# Side-chain replacements in a minibinder for a DinB family protein

The target is a DinB family protein from a Chloroflexota bacterium.

Target sequence: MGTRADRILAQFGAAFDGDPTHSLAANVASVRDEDWEWLPPNGARSIRAIVLHAGSAKRLYVDRAFGEGALAMDDPIVQGEGALDTPEGAGEWLREAHEGLRAALAGLDDAELEGERPTPWGGTLPLVDLLHVLVRHDLYHAGEINHLRALAQDNDAWAWWQPSRPARRYSMGGGGP

Starting binder sequence: MMTEKERKRKIAYKLMMARMKVSNFFSRAVSNPKISEEEKKSLREEKRMLREILREAAEEVRK

Here is the predicted structure of the unmutated complex.
Amino acid sequence: MGTRADRILAQFGAAFDGDPTHSLAANVASVRDEDWEWLPPNGARSIRAIVLHAGSAKRLYVDRAFGEGALAMDDPIVQGEGALDTPEGAGEWLREAHEGLRAALAGLDDAELEGERPTPWGGTLPLVDLLHVLVRHDLYHAGEINHLRALAQDNDAWAWWQPSRPARRYSMGGGGP
Amino acid sequence: MMTEKERKRKIAYKLMMARMKVSNFFSRAVSNPKISEEEKKSLREEKRMLREILREAAEEVRK
Repeated sequence: MGTRADRILAQFGAAFDGDPTHSLAANVASVRDEDWEWLPPNGARSIRAIVLHAGSAKRLYVDRAFGEGALAMDDPIVQGEGALDTPEGAGEWLREAHEGLRAALAGLDDAELEGERPTPWGGTLPLVDLLHVLVRHDLYHAGEINHLRALAQDNDAWAWWQPSRPARRYSMGGGGP
Repeated sequence: MMTEKERKRKIAYKLMMARMKVSNFFSRAVSNPKISEEEKKSLREEKRMLREILREAAEEVRK
């Protein structure tokens, strides 16, 4: 059994790209270029807008907690200027923020989990609580992206799911690795 | 008070921040419609090389 730090870092990795079904990166990769900026008729955000938010938030959280806290919302690297033209470019942009945090967390041990870290909304959180926020935030938006993908592509099939059994009246849901 | 582990984390993060700034600079540069496709290809190659140097440095710090 791994340490508490090992376990939360595994969830952190799974939420971003380690889970082929639920991760943020997998869901961004499932998006067609023509659907990138589509805005649903009922007023939800486009997939591009969700990805911008997810990557911007993570860059601010990571800079505040581990950097100098100097990044602002209007900073070009927070706004993804030049990077968000396509799902592929945006996926690379998201990965950079994730990798920055992974670097900051290398060798994390359990004693460090209770250490307070600054947050973008003011105040501090224990590092373990901040990591849980980041895990939830990636998964929350991955689900949102998958829903918009399904609406835009007009199907409820999970593109990454290829079961050998015959389809039923609706696409087979669930079944990640 | 900063532990050795925390100092290494901050240095590694600074190198990854530099990598993000390099990425942003080159992404904005290749978005300029006034540069040729040959110039864009050259910029993308330079971007890739610099990002790899910075990634390798960050990994060395973590050792």

All structures and binding outcomes here are computed predictions, with no affinity measurements behind them.

Mutant 1. Arg9 to Val and Asn24 to Tyr, both in the binder's first helix, receive a predicted verdict of a large loss. In the starting design, Arg9 hydrogen-bonds to the backbone of target Ala104, Ala106 and Gly107 and pairs with Glu112, while Asn24 bonds to the backbone of Pro76 and Glu81. Valine cannot make such bonds and tyrosine may be too bulky, but the mutant has no reliable pose to examine. The start remains the working design.

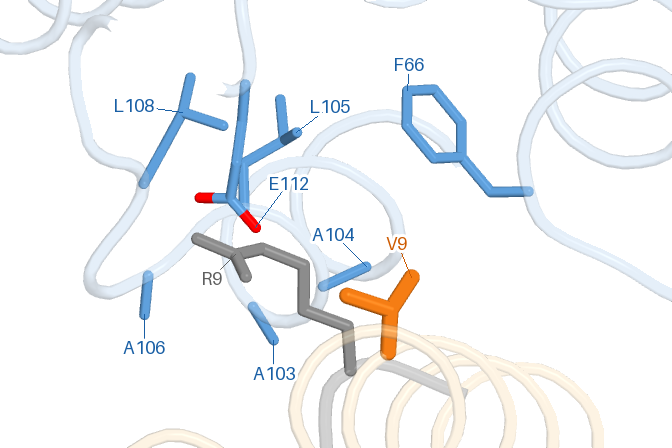
Arg9 to Val near target Ala104, Ala106 and Glu112, with the old side chain gray, the new one orange and target residues blue. Only one of the repeated predictions is pictured each time, with dashes for its possible hydrogen bonds; some don't hold up in repeat predictions, and the text doesn't count them.

Mutant 2. With Arg9 to Asn alone, the binder is predicted to engage the target better. Asparagine keeps the backbone hydrogen bonds to target Ala104 and Ala106, where a helix gives way to a loop, but gives up Gly107, Leu105 and the Glu112 salt bridge. A short amide evidently suffices, although the contacts do not explain the gain. This becomes the working design.

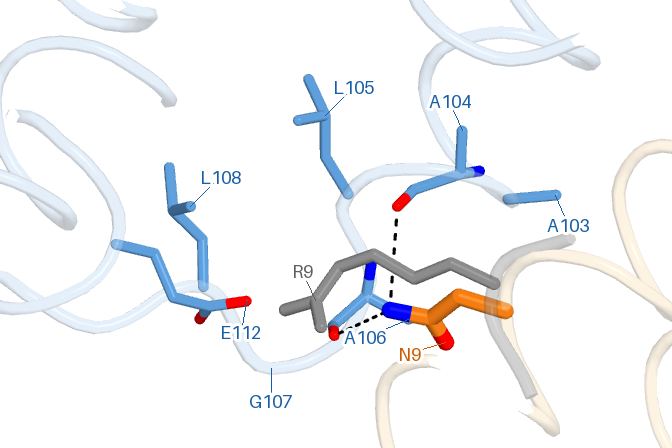
Arg9 to Asn beside target Ala104, Ala106 and Gly107.

Mutant 3. In the model, Glu6 to Leu in the first helix and Arg62 to Phe at the end of the second probably impair recognition severely. Glu6 previously lay near the like-charged target Glu112, and Arg62 rested on Ala103 and Ala106. A rigid ring may fit poorly against those alanines, but no dependable complex emerges and neither replacement can be singled out. Both are discarded.

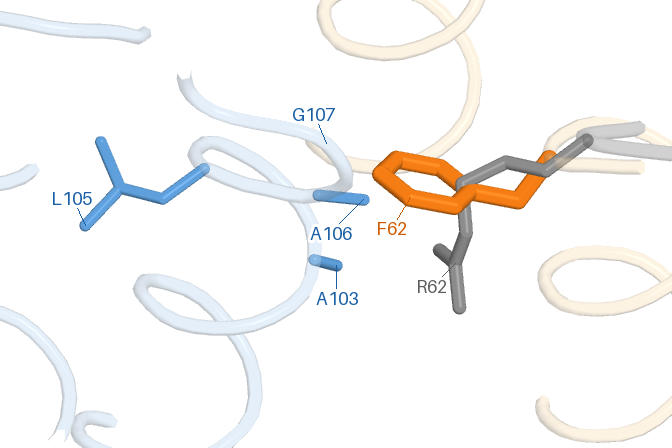
Arg62 to Phe, overlaid on the earlier pose near target Ala103 and Ala106.

Mutant 4. Tyr13 to Arg, Met16 to Arg, Arg19 to Gln and Ser27 to Val give an estimated affinity far below the working design's. Along the first helix, Tyr13 covered target Val62, Phe66, Gly67, Gly100 and Ala104; Met16 lay on Glu99 and Gly100; Arg19 paired with Glu99; and Ser27 touched Gly82. Placing charges on a largely nonpolar patch is a plausible cause, though the mutant's placement is uncertain. None is kept.

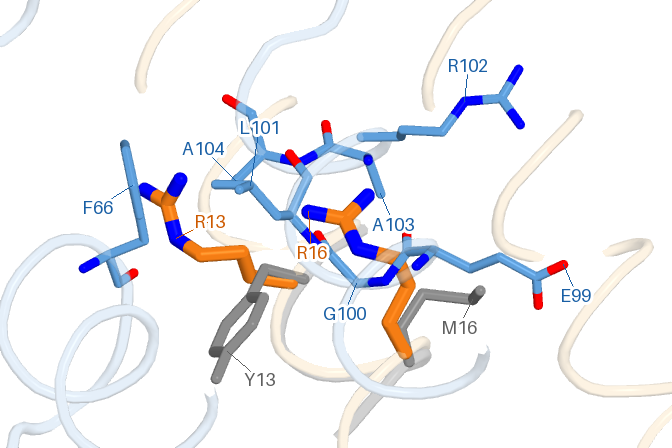
Tyr13 to Arg and Met16 to Arg, overlaid on the earlier pose near target Phe66, Gly100 and Ala104.

Mutant 5. For Glu6 to Gln, the computed verdict is a gain. The old carboxylate sat close to target Glu112, whereas the similarly sized, neutral amide hydrogen-bonds to it. Turning a repulsion into an attraction probably accounts for the improvement, and Gln6 joins the working design.

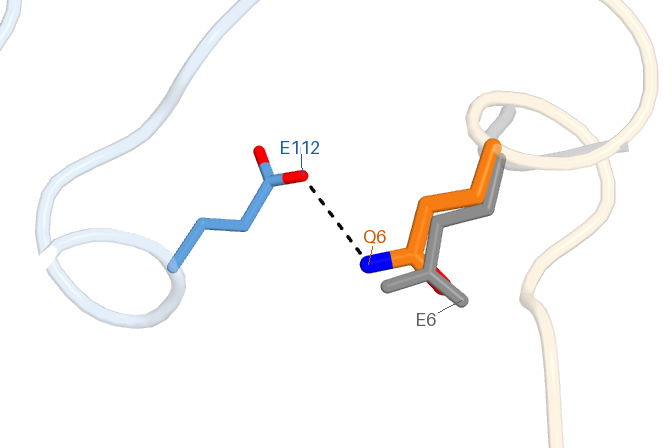
Glu6 to Gln beside target Glu112.

Mutant 6. With Met20 to Ala, Val30 to Ile, Arg55 to Tyr and Arg62 to Leu in place, modelled engagement improves. Met20 lay against target Arg59, Glu96 and Ala97, of which alanine retains only Glu96. Position 30 makes no lasting contact either way. In the second helix, Tyr55 grazes Glu99 and Arg102, and Leu62 covers Ala103 as well as Ala106, a good nonpolar match. Binder Ser31 gains a hydrogen bond to target Asp85, while Gln6 loses its bond and Lys5 its links to Gly107 and Asp109. The credit cannot be divided, and all four replacements are carried forward.

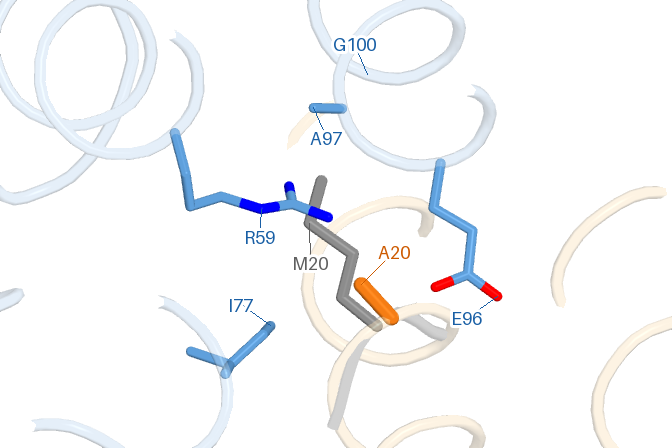
Met20 to Ala near target Arg59, Glu96 and Ala97.

Mutant 7. According to the model, Ser27 to Asp in the first helix and Arg51 to Lys in the second probably enhance recognition. Asp27 extends serine's contact with target Gly82 to Ala83, but approaches the like-charged Glu92. Lys51 keeps arginine's salt bridge to Glu96 and loses the one to Glu92. The added packing may help, but charge alone would suggest the opposite result. The pair enters the working design.

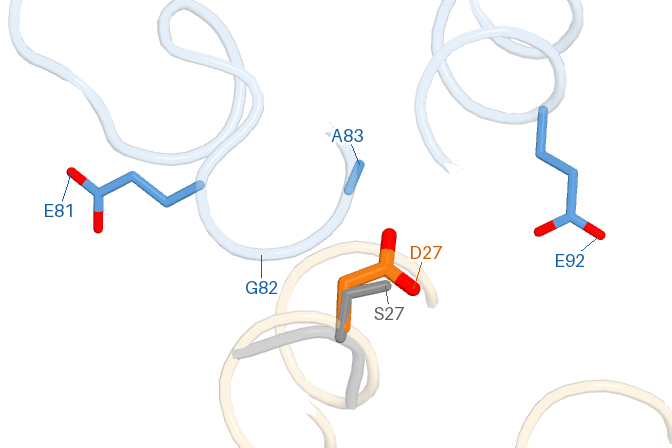
Ser27 to Asp near target Gly82, Ala83 and Glu92.

Mutant 8. The Lys51 to Asn mutant has an estimated affinity close to that of the working design. The salt bridge to target Glu96 dwindles to a faint touch, while binder Met16 gains contact with Ala103 and Tyr55 settles on Glu99. The bridge appears dispensable, perhaps because these contacts compensate. Lys51 stays.

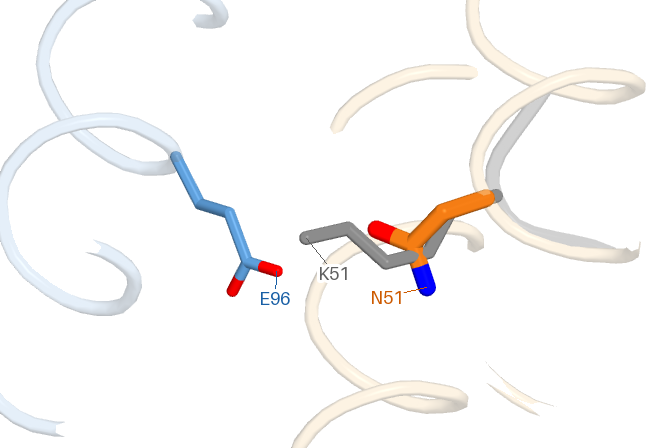
Lys51 to Asn beside target Glu96.

Mutant 9. Asn9 to Arg with Asn24 to Ser is predicted to be neutral. Arginine regains the target's Gly107 backbone and Glu112 but lacks asparagine's hydrogen bond to Ala104. Serine loses the bond to Glu81 and only brushes Pro76 and Ile77. In this combination the restored salt bridge brings no net benefit, and the working design stands.

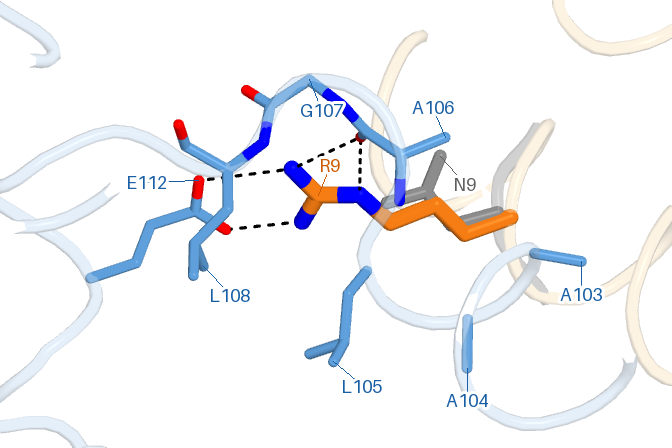
Asn9 to Arg near target Ala106, Gly107 and Glu112.

Mutant 10. With Tyr13 to Gln and Met16 to Ala, predicted engagement is far worse. No credible pose is found once the ring over target Val62 and Phe66 and the methionine over Glu99 and Gly100 are gone. Glycine and alanine leave room that large side chains can fill, so lost packing is a likely cause. Mutant 4 agrees, though neither mutant separates the two positions. Tyr13 and Met16 remain.

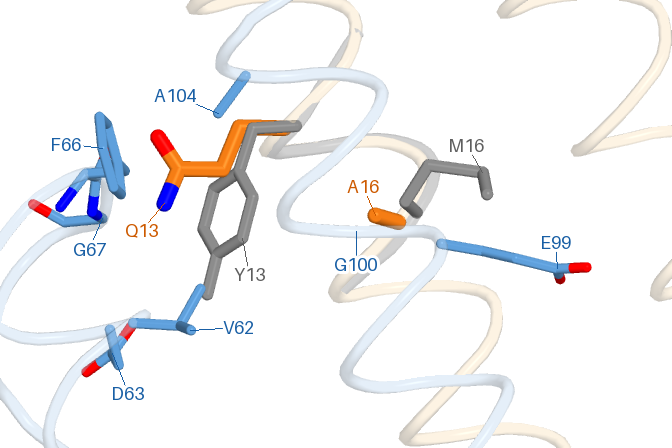
Tyr13 to Gln and Met16 to Ala, overlaid on the earlier pose near target Val62, Phe66 and Gly100.

Mutant 11. The model suggests that Asp27 to Lys and Arg28 to Asn, late in the first helix, impair recognition. Lys27 replaces the repulsion with a salt bridge to target Glu92 and bonds to the Gly89 backbone. Asn28 bonds to the Gly82 backbone but abandons arginine's packing on Pro76 and Glu81. Binder Asn24 also loses Pro76, and Ser31 loses Asp85. These losses may outweigh the better charge pairing, and neither replacement is kept.

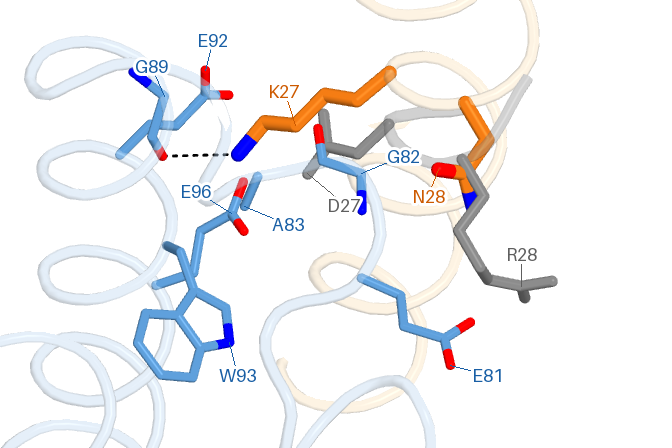
Asp27 to Lys and Arg28 to Asn near target Glu81, Gly82 and Glu92.

Mutant 12. For Asn9 to Asp with Met17 to His, estimated affinity is much lower than the working design's. Asn9 bonded to the backbone of target Ala104 and Ala106, and Met17 lay against Asp63. Aspartate cannot donate hydrogen bonds to the carbonyls exposed at a helix end, which may explain the loss. Without a trustworthy pose, histidine could equally be responsible. Both are dropped.

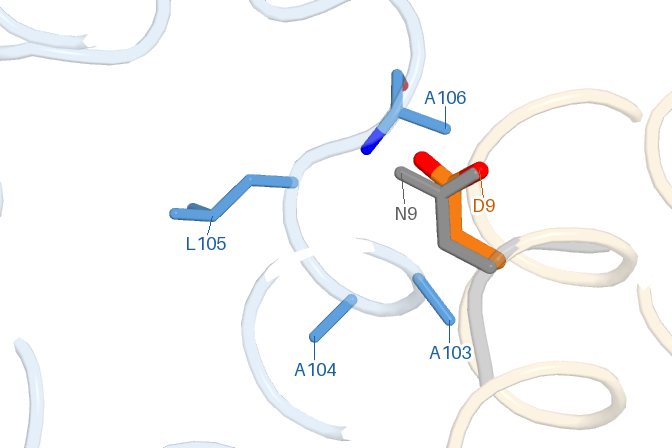
Asn9 to Asp, overlaid on the earlier pose near target Ala104 and Ala106.

Mutant 13. The computed verdict on Arg7 to Lys with Asn24 to Ser is neutral. Position 7, early in the first helix, makes no persistent target contact with either side chain. Ser24 keeps target Ile77 but loses Pro76 and the Glu81 hydrogen bond, so that bond seems optional when the side chain is small and polar. The working design is retained.

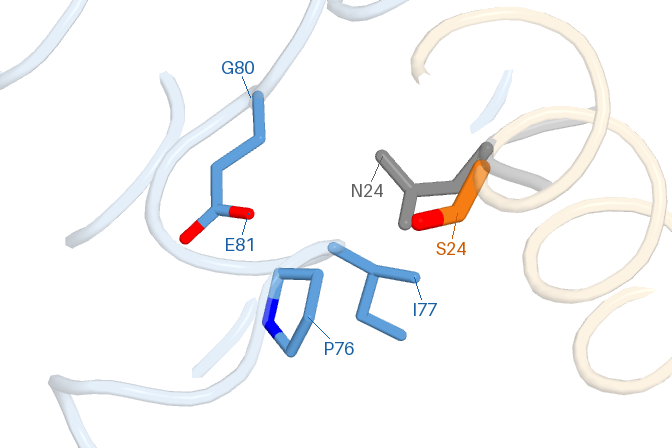
Asn24 to Ser near target Pro76, Ile77 and Glu81.

Mutant 14. With Tyr55 to Glu, the target is predicted to be engaged about as well as before. Tyrosine only skimmed target Glu99 and Arg102, and glutamate now brings a like charge near Glu99. Water may screen the repulsion at this apparently peripheral site. Tyr55 stays.

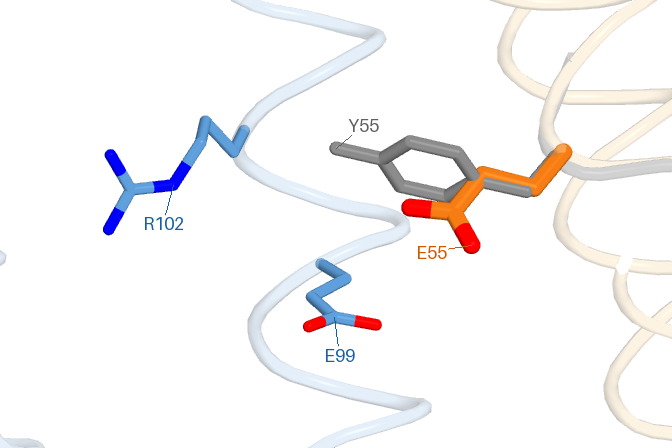
Tyr55 to Glu near target Glu99 and Arg102.

Mutant 15. In the model, Asn9 to Arg, Lys14 to Arg, Asn24 to Ser and Glu56 to Asn probably leave recognition intact. Arg9 and Ser24 behave much as in mutant 9. Position 14 only brushes target Glu68 before and after, and position 56 in the second helix has no lasting contact, so both plausibly matter little. None is adopted.

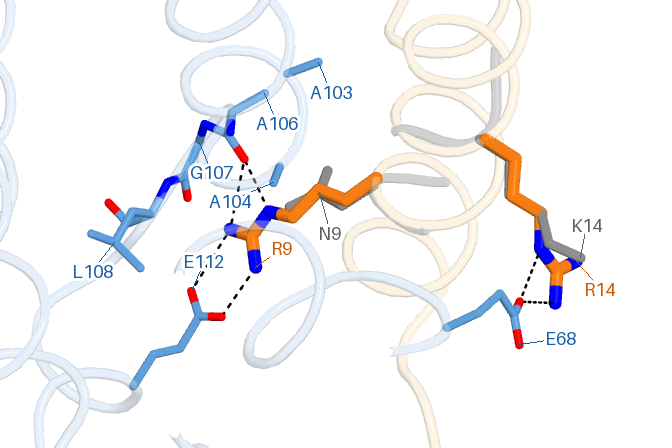
Asn9 to Arg and Lys14 to Arg near target Gly107, Glu112 and Glu68.

Mutant 16. The Asn24 to Leu mutant's estimated affinity is lower than the working design's. Leucine lies against target Pro76, Ile77, Gly80 and Glu81 but cannot hydrogen-bond to the Glu81 backbone. Binder Asp27 loses Ala83, and Arg28 loses Pro76. Since serine is tolerated without that bond, the likelier problem is nonpolar bulk against the loop, displacing neighboring contacts. Asn24 stays.

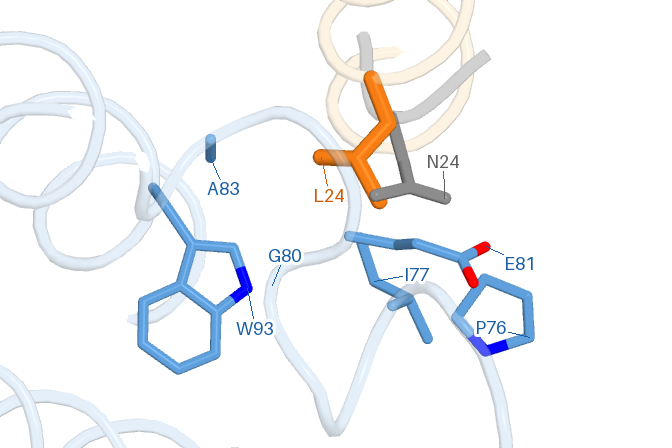
Asn24 to Leu near target Pro76, Ile77, Gly80 and Glu81.

The best design overall is mutant 7, which has a confidently modelled interface and is predicted to bind far better than the start. It carries Gln6, Asn9, Ala20, Asp27, Ile30, Lys51, Tyr55 and Leu62.

Final binder sequence: MMTEKQRKNKIAYKLMMARAKVSNFFDRAISNPKISEEEKKSLREEKRMLKEILYEAAEEVLK

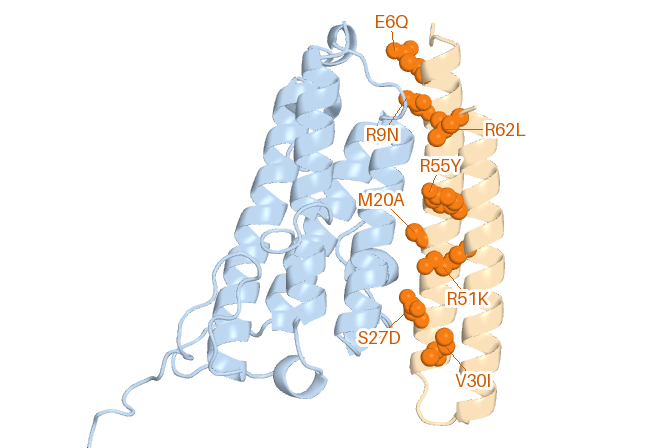
The final complex, with the target pale blue, the binder pale orange and side chains that differ from the start shown as orange spheres.

Against this target, the predictions favor an interface carried mainly by the binder's first helix. Large, uncharged Tyr13 and Met16 cover the target surface around Val62, Phe66, Gly100 and Ala104. Position 9 suits a hydrogen-bond donor, Asn or Arg, for the backbone near Ala106, and position 6 does better with Gln than Glu beside Glu112. Position 24 suits a small polar side chain, while Asp27 and Arg28 pack along the stretch from Pro76 to Ala83. From the second helix, Leu62 covers Ala103 and Ala106. Binder Lys5, Arg19, Lys47 and Lys51 pair with target glutamates, though added salt bridges do not reliably help, and positions 51 and 55 tolerate change.

The predictions disfavor nonpolar bulk at 24, replacing Tyr13 and Met16 together, and pairing Lys27 with Asn28. Val or Asp at 9 and Phe at 62 also warrant caution, although each is tested only alongside another replacement.